Biochemist: The target is a bacterial corrinoid adenosyltransferase, an enzyme that attaches an adenosyl group to vitamin B12 and its relatives.

Its sequence is: MGIYTKKGDSGTTGTLASKDRIRKDSVKIRAIGAVDELNSYLGVTASYSENSQTKEFISSLQRDLFLLNSILAGNKARFGTEKAKRLEKKIDELDKILLKLSNFILASGTKFSVHLQYCRSLSRRAERQVVALSQREKVSTGILKYLNRISDLLFTLARESNFRAGVTEEIWK

The starting design, a 68-residue minibinder, is: QPLMDRGSFDLYLISDELSEEDRAYVRYYAKEYGYTDYKKGDYFLMYRGRAYIFKTLSEAMDYIRRNQ

Modelled complex:
């Protein structure tokens, strides 16, 4: 018993069209993978969160990223700009607290903060990959705005963690 | 790859050495924020979700310093 293959079909597609489709699929796969990597690492990061409210907030980010990724993969759901506005509101709340502490020198990070800073880097890479995808197919404004805002949110959360843990340092010598 | 990727900002030198993804990123946000006349050698800054184009590194660094 042999394995049957479709020999002789390789010449039926245009070479330029085949290369464009392969490139578009590669960009999409990389974008989905980058978002998934961020989402997975948010789960690791959540295990270091300091309270259930913060952990639930991270879970809400993960649900948004799951939906975002499903849309990139072909789901016809809506990703509206209100999701990015929620991140902006949280950033604004945290900035008020951190402005009060602009006179502190950040010496080191809590475990939660260090992991959030890595999430921030992953989110920047995810944003770049999704913007690259948007050059080849329509990507909703809501998705792009969300990815643009989440990096600032993650950094701001990292600053809050350090602040609440009393991480201040003025190095003498 | 950005020249600096810290905190609330990323700084890029616009050049042929940027990856395709980085060039797409710069192009997209430059257009979104109305920059139409930038060129190689200019500096692209993403700061707290907003794009800026500067003609010199000194100008970009001055902006960053004032807004940290």
């Amino acid at each position: 018993m042999g394995i049957y293959t479709k020999k002789g079909d390789s010449g039926t597609t245009g070479t330029l069209a085949s290369k464009d489709r392969i490139r578009k699929d590669s960009v999409k796969i990389r974008a989905i993978g980058a978002v998934d990597e961020l989402n997975s690492y948010l789960g690791v990061t959540a295990s270091y969160s300091e309270n259930s409210q913060t952990k639930e907030f991270i879970s809400s980010l993960q649900r948004d990223l799951f939906l975002l990724n499903s849309i990139l993969a072909g789901n016809k759901a809506r990703f509206g700009t209100e999701k990015a506005k929620r991140l902006e509101k949280k950033i604004d709340e945290l900035d008020k607290i951190l402005l009060k502490l602009s006179n502190f020198i950040l010496a080191s990070g809590t475990k939660f903060s260090v992991h959030l800073q890595y999430c921030r880097s992953l989110s920047r890479r995810a944003e770049r990959q999704v913007v690259a995808l948007s050059q080849r197919e329509k990507v909703s404004t809501g998705i792009l705005k969300y990815l643009n805002r989440i990096s600032d949110l993650l950094f701001t959360l990292a600053r809050e963690s350090n602040f609440r843990a009393g991480v201040t340092e003025e190095i003498w010598k | 790859q950005p020249l600096m990727d810290r905190g609330s900002f990323d700084l890029y030198l616009i050049s042929d050495e940027l990856s395709e993804e980085d060039r797409a990123y710069v192009r997209y946000y430059a257009k979104e924020y109305g920059y139409t006349d930038y060129k190689k050698g200019d500096y692209f800054l993403m700061y707290r979700g907003r794009a800026y184009i500067f003609k010199t590194l000194s100008e970009a660094m001055d902006y960053i310093r004032r807004n940290q």

What is the site like?

Structural biologist: It is a helical surface rich in arginine, including Arg30, Arg120, Arg124, Arg128 and Arg159. It also has acidic residues, Asp95, Glu127 and Asp152, and nonpolar ones such as Val131, Leu144 and Phe155. All the structures here are modeled, so every effect on binding is a prediction rather than a measurement.

Biochemist: With the starting design as the baseline, is G7P something I'd regret ordering?

Structural biologist: Probably; predicted binding gets worse. The binder's Gly7 sits in a loop, and its backbone hydrogen-bonds to the target's Arg120. With proline, the binder has no reliable placement on the target. Proline's ring restricts the backbone, so it may rule out a shape that glycine adopts easily.

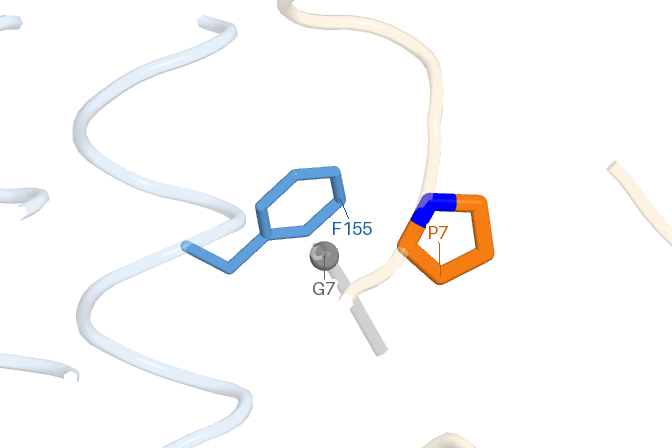
G7P near the target's Phe155, with the old side chain in gray, the new one in orange and target residues in blue. The close-ups each come from a single predicted structure, whose polar contacts are dashed; a bond that most other predictions lack is treated as absent in the text.

Biochemist: Any binding penalty from R48H?

Structural biologist: Yes, a predicted penalty. The binder's Arg48 extends from a loop to form salt bridges with the target's Asp95 and Asp152, also resting against the latter. The histidine variant yields no convincing complex. Histidine is shorter and mostly uncharged, so it is probably a poor partner for those carboxylates.

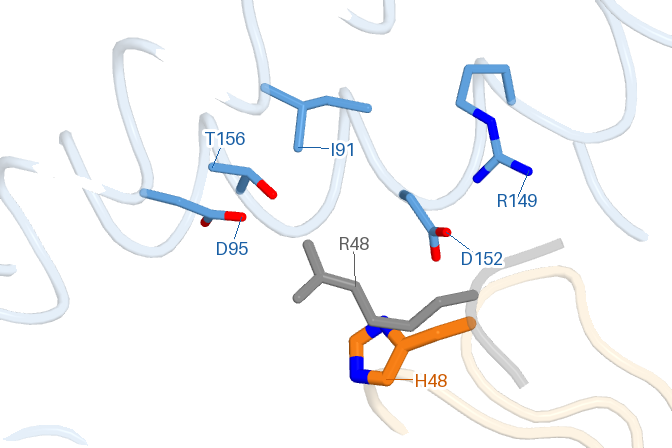
R48H with the target's Ile91, Asp95, Arg149, Asp152 and Thr156.

Biochemist: Is R48G an upgrade?

Structural biologist: No, a predicted downgrade, and again the binding mode is uncertain. Glycine has no side chain to offer the target's aspartates. Taken with histidine, that suggests this position needs arginine's reach and positive charge.

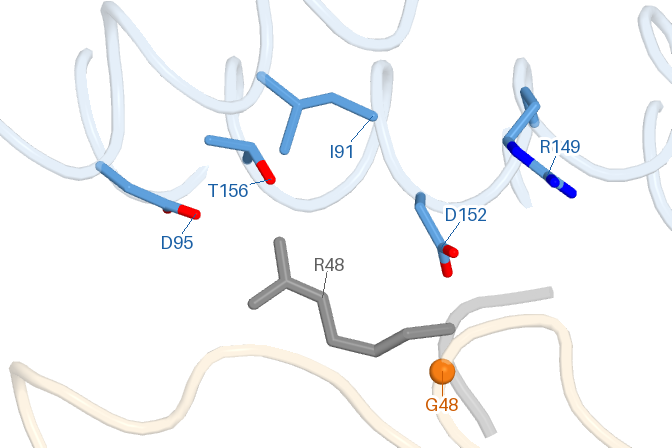
R48G with the target's Ile91, Asp95, Arg149, Asp152 and Thr156.

Biochemist: Does R27T make this binder stickier?

Structural biologist: No, it is predicted to be about equally sticky. Arg27, on the binder's first helix, only grazes the target's Gln135, and threonine makes no lasting contact. The binder's Tyr25 also loses its packing against the target's Val131, at no evident cost. Position 27 seems peripheral, and the baseline stays.

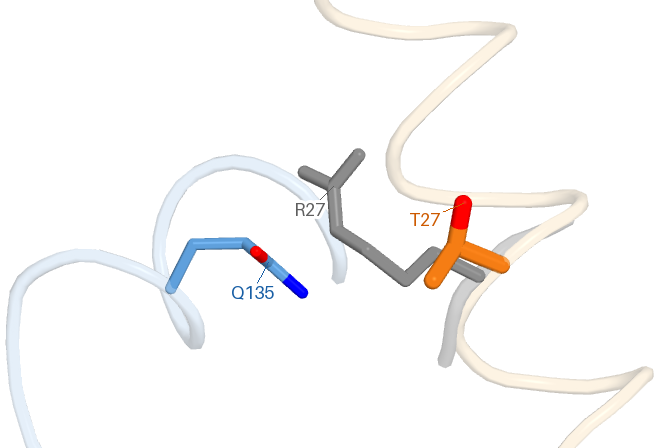
R27T beside the target's Gln135.

Biochemist: Does the G7L variant bind more tightly or more loosely than the baseline?

Structural biologist: More loosely, by prediction. Glycine's backbone bond to the target's Arg120 gives way to a complex too uncertain to interpret. Leucine leaves the backbone freer than proline does, so the trouble may go beyond proline's ring: this loop could need glycine's particular flexibility or its small size.

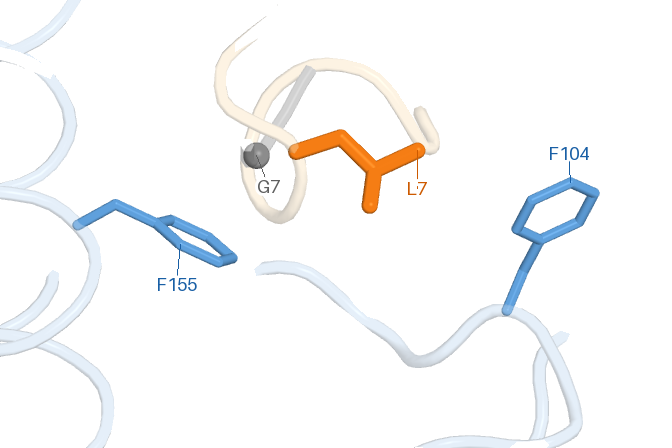
G7L near the target's Phe104 and Phe155.

Biochemist: Does E21H compromise binding?

Structural biologist: Yes, it is expected to. Glu21, on the binder's first helix, forms a salt bridge with the target's Arg30 and lies against Ala132. With histidine, the binder finds no dependable position. The likely reason is the loss of a negative charge facing that arginine.

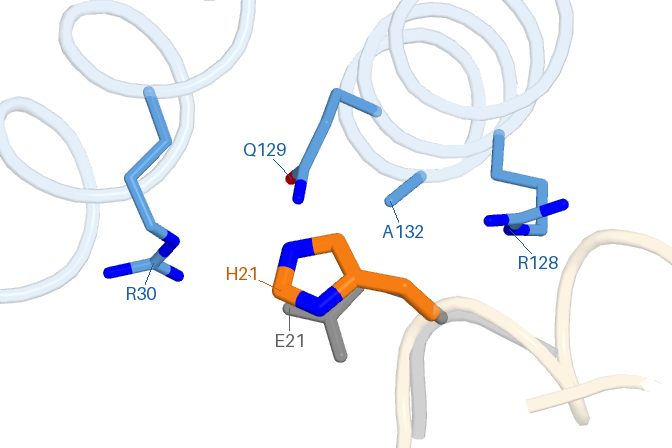
E21H with the target's Arg30, Arg128, Gln129 and Ala132.

Biochemist: Would I regret ordering G7M?

Structural biologist: Probably; computed binding is worse. Methionine leaves the docking unresolved, where glycine has its backbone bond to the target's Arg120. Even an unbranched, pliable side chain doesn't substitute, which points again to something glycine itself provides.

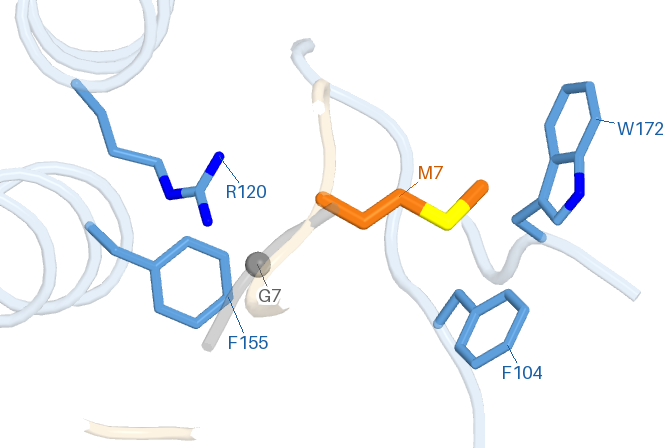
G7M with the target's Phe104, Arg120, Phe155 and Trp172.

Biochemist: Is there a penalty for D10H?

Structural biologist: None; it's a predicted bonus. Asp10, on the binder's second strand, forms salt bridges with the target's Arg120 and Arg124. Histidine instead lies against Arg124 and hydrogen-bonds to it. That arginine also gains a salt bridge from the binder's Asp5 and a hydrogen bond from its Tyr12, while the binder's Arg48 loses its bridge to Asp152.

A flat ring can pack against arginine, and the new arrangement around Arg124 apparently outweighs the lost charge pairs. The D10H variant becomes the baseline.

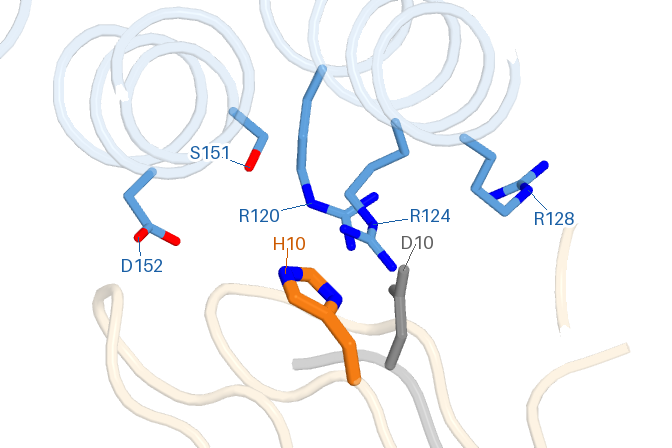
D10H with the target's Arg120, Arg124, Arg128, Ser151 and Asp152.

Biochemist: Is Y28S an upgrade on that?

Structural biologist: No, a downgrade in the predictions. Tyr28, on the binder's first helix, covers the target's Val131 and Leu144. The serine variant has no trustworthy bound structure. Serine keeps a hydroxyl but lacks the ring, so covering that nonpolar patch is probably what matters.

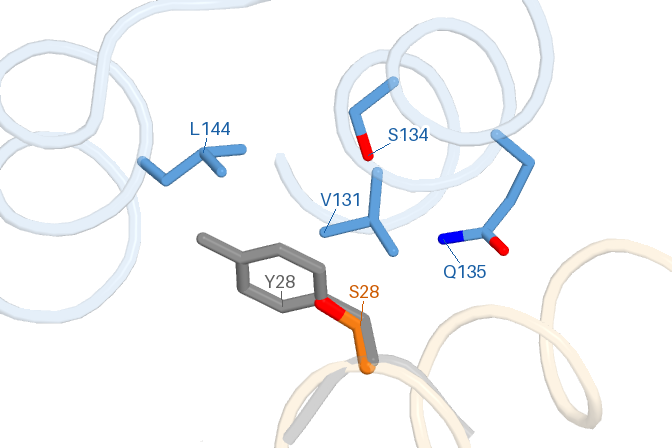
Y28S with the target's Val131, Ser134, Gln135 and Leu144.

Biochemist: Does M46Q make it stickier?

Structural biologist: No, the modeled stickiness is about the same. Met46, on the binder's third strand, only brushes the target's Asn148. Glutamine hydrogen-bonds to it, and the binder's Tyr25 gains a hydrogen bond to the target's Glu127. Such bonds may do little more than replace bonds to water. The baseline keeps methionine.

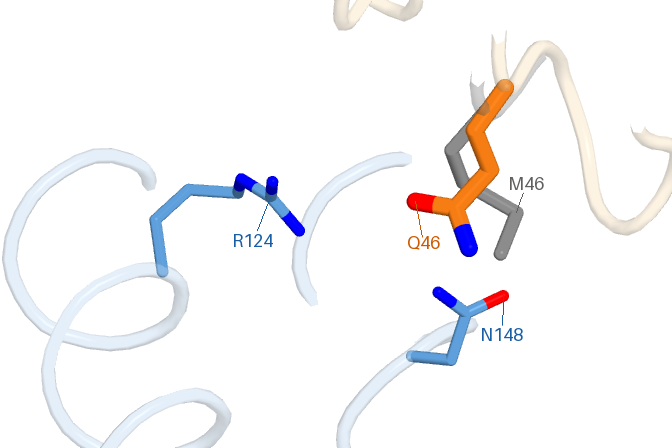
M46Q with the target's Arg124 and Asn148.

Biochemist: Does L57E give tighter or looser binding?

Structural biologist: Tighter than the baseline, as predicted, so it is carried forward. Position 57 is on the binder's second helix, and neither leucine nor glutamate keeps any contact with the target. Elsewhere, the binder's Arg27 gains a hydrogen bond to the target's Gln135. Extra negative charge might suit an arginine-rich site, but the contacts don't really explain the gain.

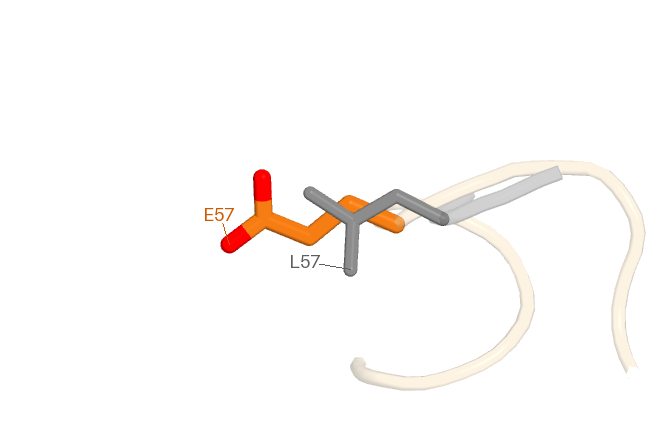
L57E, with no target residue close enough to be drawn.

Biochemist: Does G7Y compromise binding relative to the D10H/L57E baseline?

Structural biologist: Yes, the prediction is that it does. Tyrosine packs against the target's Ile105, Leu106, Ala107, Gln117, Arg120 and Phe155 and hydrogen-bonds to the backbone of Ala107. Its own backbone bonds to Arg124, where glycine's bonds to Arg120. The binder's Arg6 also gains a backbone bond to Arg124, and Tyr25 packs on Val131.

But hydrogen bonds are lost from the binder's Asp5 backbone to Arg120, from Ser8 to Asp152 and from Tyr12 to Arg124. The ring seems to fit only by rearranging the loop, at a cost its packing doesn't repay.

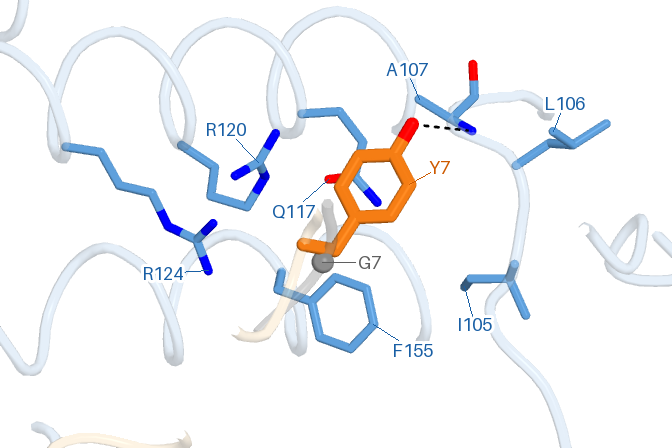
G7Y with the target's Ile105, Leu106, Ala107, Gln117, Arg120, Arg124 and Phe155.

Biochemist: Is Q68I an order I'd regret?

Structural biologist: Not really; predicted binding is about unchanged. Gln68, at the binder's C-terminus, has no stable contact, whereas isoleucine nestles against the target's Leu101, Asn103 and Phe104. The binder's Tyr25 gains a hydrogen bond to Glu127 and packing on Val131, while its Tyr29 stops packing on Asn148. A chain end may be too mobile for its packing to count for much. The edit isn't kept.

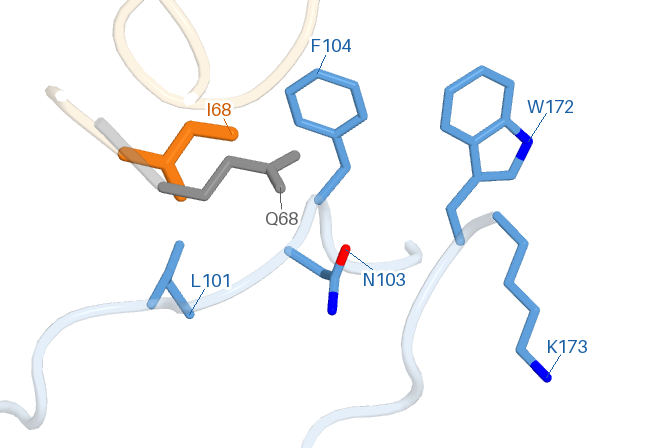
Q68I with the target's Leu101, Asn103, Phe104, Trp172 and Lys173.

Biochemist: Any penalty from S8Y?

Structural biologist: None; it's a large predicted bonus. Ser8, next to Gly7 in the binder's loop, hydrogen-bonds to the target's Asp152. Tyrosine packs against Asp152, Phe155 and Arg159 and hydrogen-bonds to Thr156 and Arg159. A ring with a polar tip plausibly suits this mixed surface, covering what serine cannot reach.

The neighbors change partners too. The backbones of the binder's Gly7 and Phe9 now bond to Arg124, and Tyr25 bonds to Glu127. Asp5 and Gly7 lose their backbone bonds to Arg120, and Asp5 loses a salt bridge with Arg128. The baseline is now S8Y/D10H/L57E.

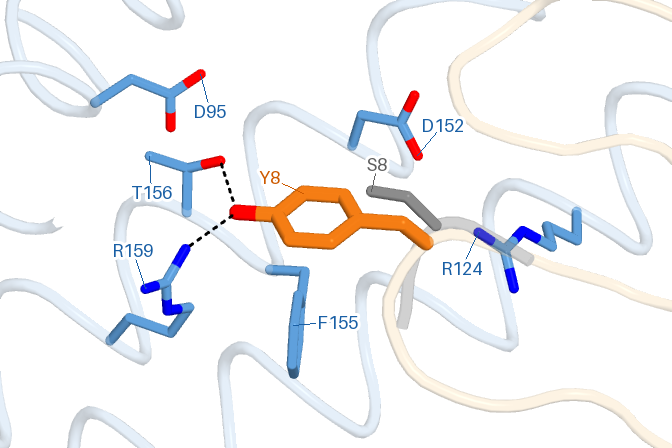
S8Y with the target's Asp95, Arg124, Asp152, Phe155, Thr156 and Arg159.

Biochemist: On that baseline, is G7Q an upgrade?

Structural biologist: No, a steep predicted downgrade. Glutamine keeps the backbone bond to the target's Arg124 and adds packing on Phe155. Farther off, the binder's Glu21 packs on Arg128 but loses its salt bridge with Arg30. A side chain at position 7 may strain the loop and shift the binder, though the local contacts alone don't account for so large a drop.

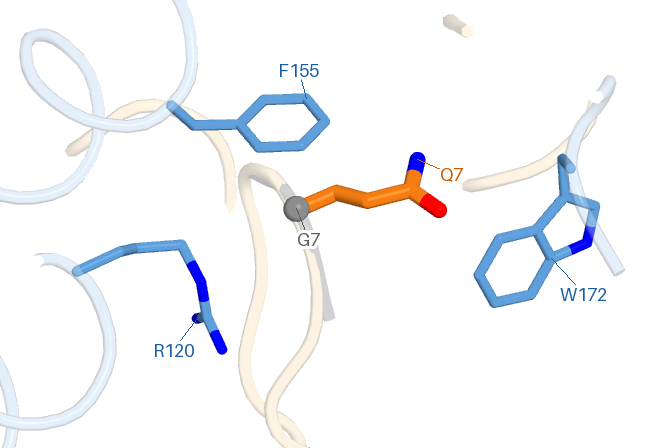
G7Q with the target's Arg120, Phe155 and Trp172.

Biochemist: Does E21Q make the binder stickier?

Structural biologist: No, it is predicted to be far less sticky. In place of glutamate's salt bridge with the target's Arg30 and its packing on Ala132, there is no credible docked structure. Glutamine has nearly the same shape without the charge, so, together with histidine, it suggests the charge is what counts.

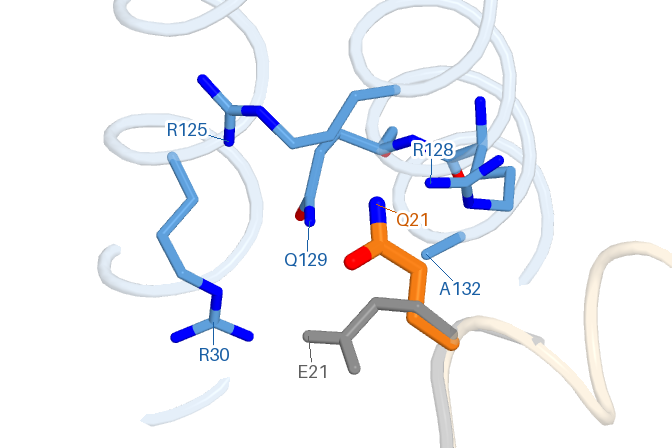
E21Q laid onto the earlier design's pose, with the target's Arg30, Arg125, Arg128, Gln129 and Ala132.

Biochemist: Which design is best overall?

Structural biologist: S8Y/D10H/L57E, which is predicted to bind far better than the start and has a confidently modeled interface.

Its sequence is: QPLMDRGYFHLYLISDELSEEDRAYVRYYAKEYGYTDYKKGDYFLMYRGRAYIFKTESEAMDYIRRNQ

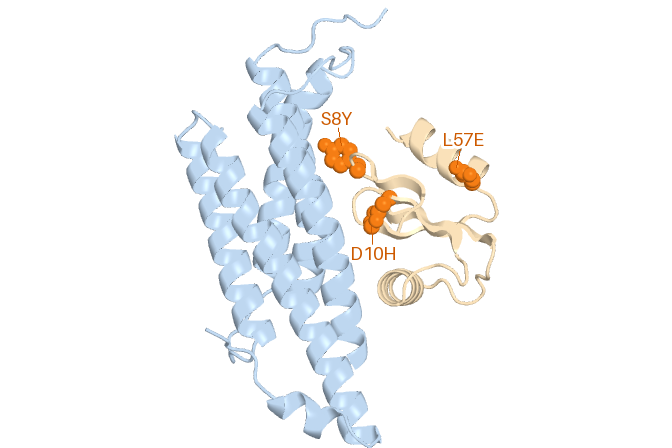
The whole final complex, with the target in pale blue, the binder in pale orange and the side chains that differ from the start as orange spheres.

Biochemist: So what does this target want from a binder?

Structural biologist: The predictions favor an acid at binder position 21 for the target's Arg30, and arginine at 48 for Asp95, even though it ends up near the like-charged Arg159. They favor tyrosine at 28 over Val131 and Leu144, and tyrosine at 8 against Phe155, Thr156 and Arg159. At 7 they favor glycine, and at 10 histidine over aspartate, both engaging Arg124. Glutamate at 57 helps for unclear reasons.

The modeled interface also uses the binder's Asp5 for Arg120 and Arg124, Tyr12 and Asp22 for Arg128, and Tyr25 and Tyr29 for Glu127, though no variant edits those positions.

The predictions argue against replacing Gly7, removing the charge at 21 or 48, or shrinking Tyr28. They also give little reason to chase contacts for their own sake: new ones at 46 and 68 bring no clear gain, and those at 7 come with weaker predicted binding.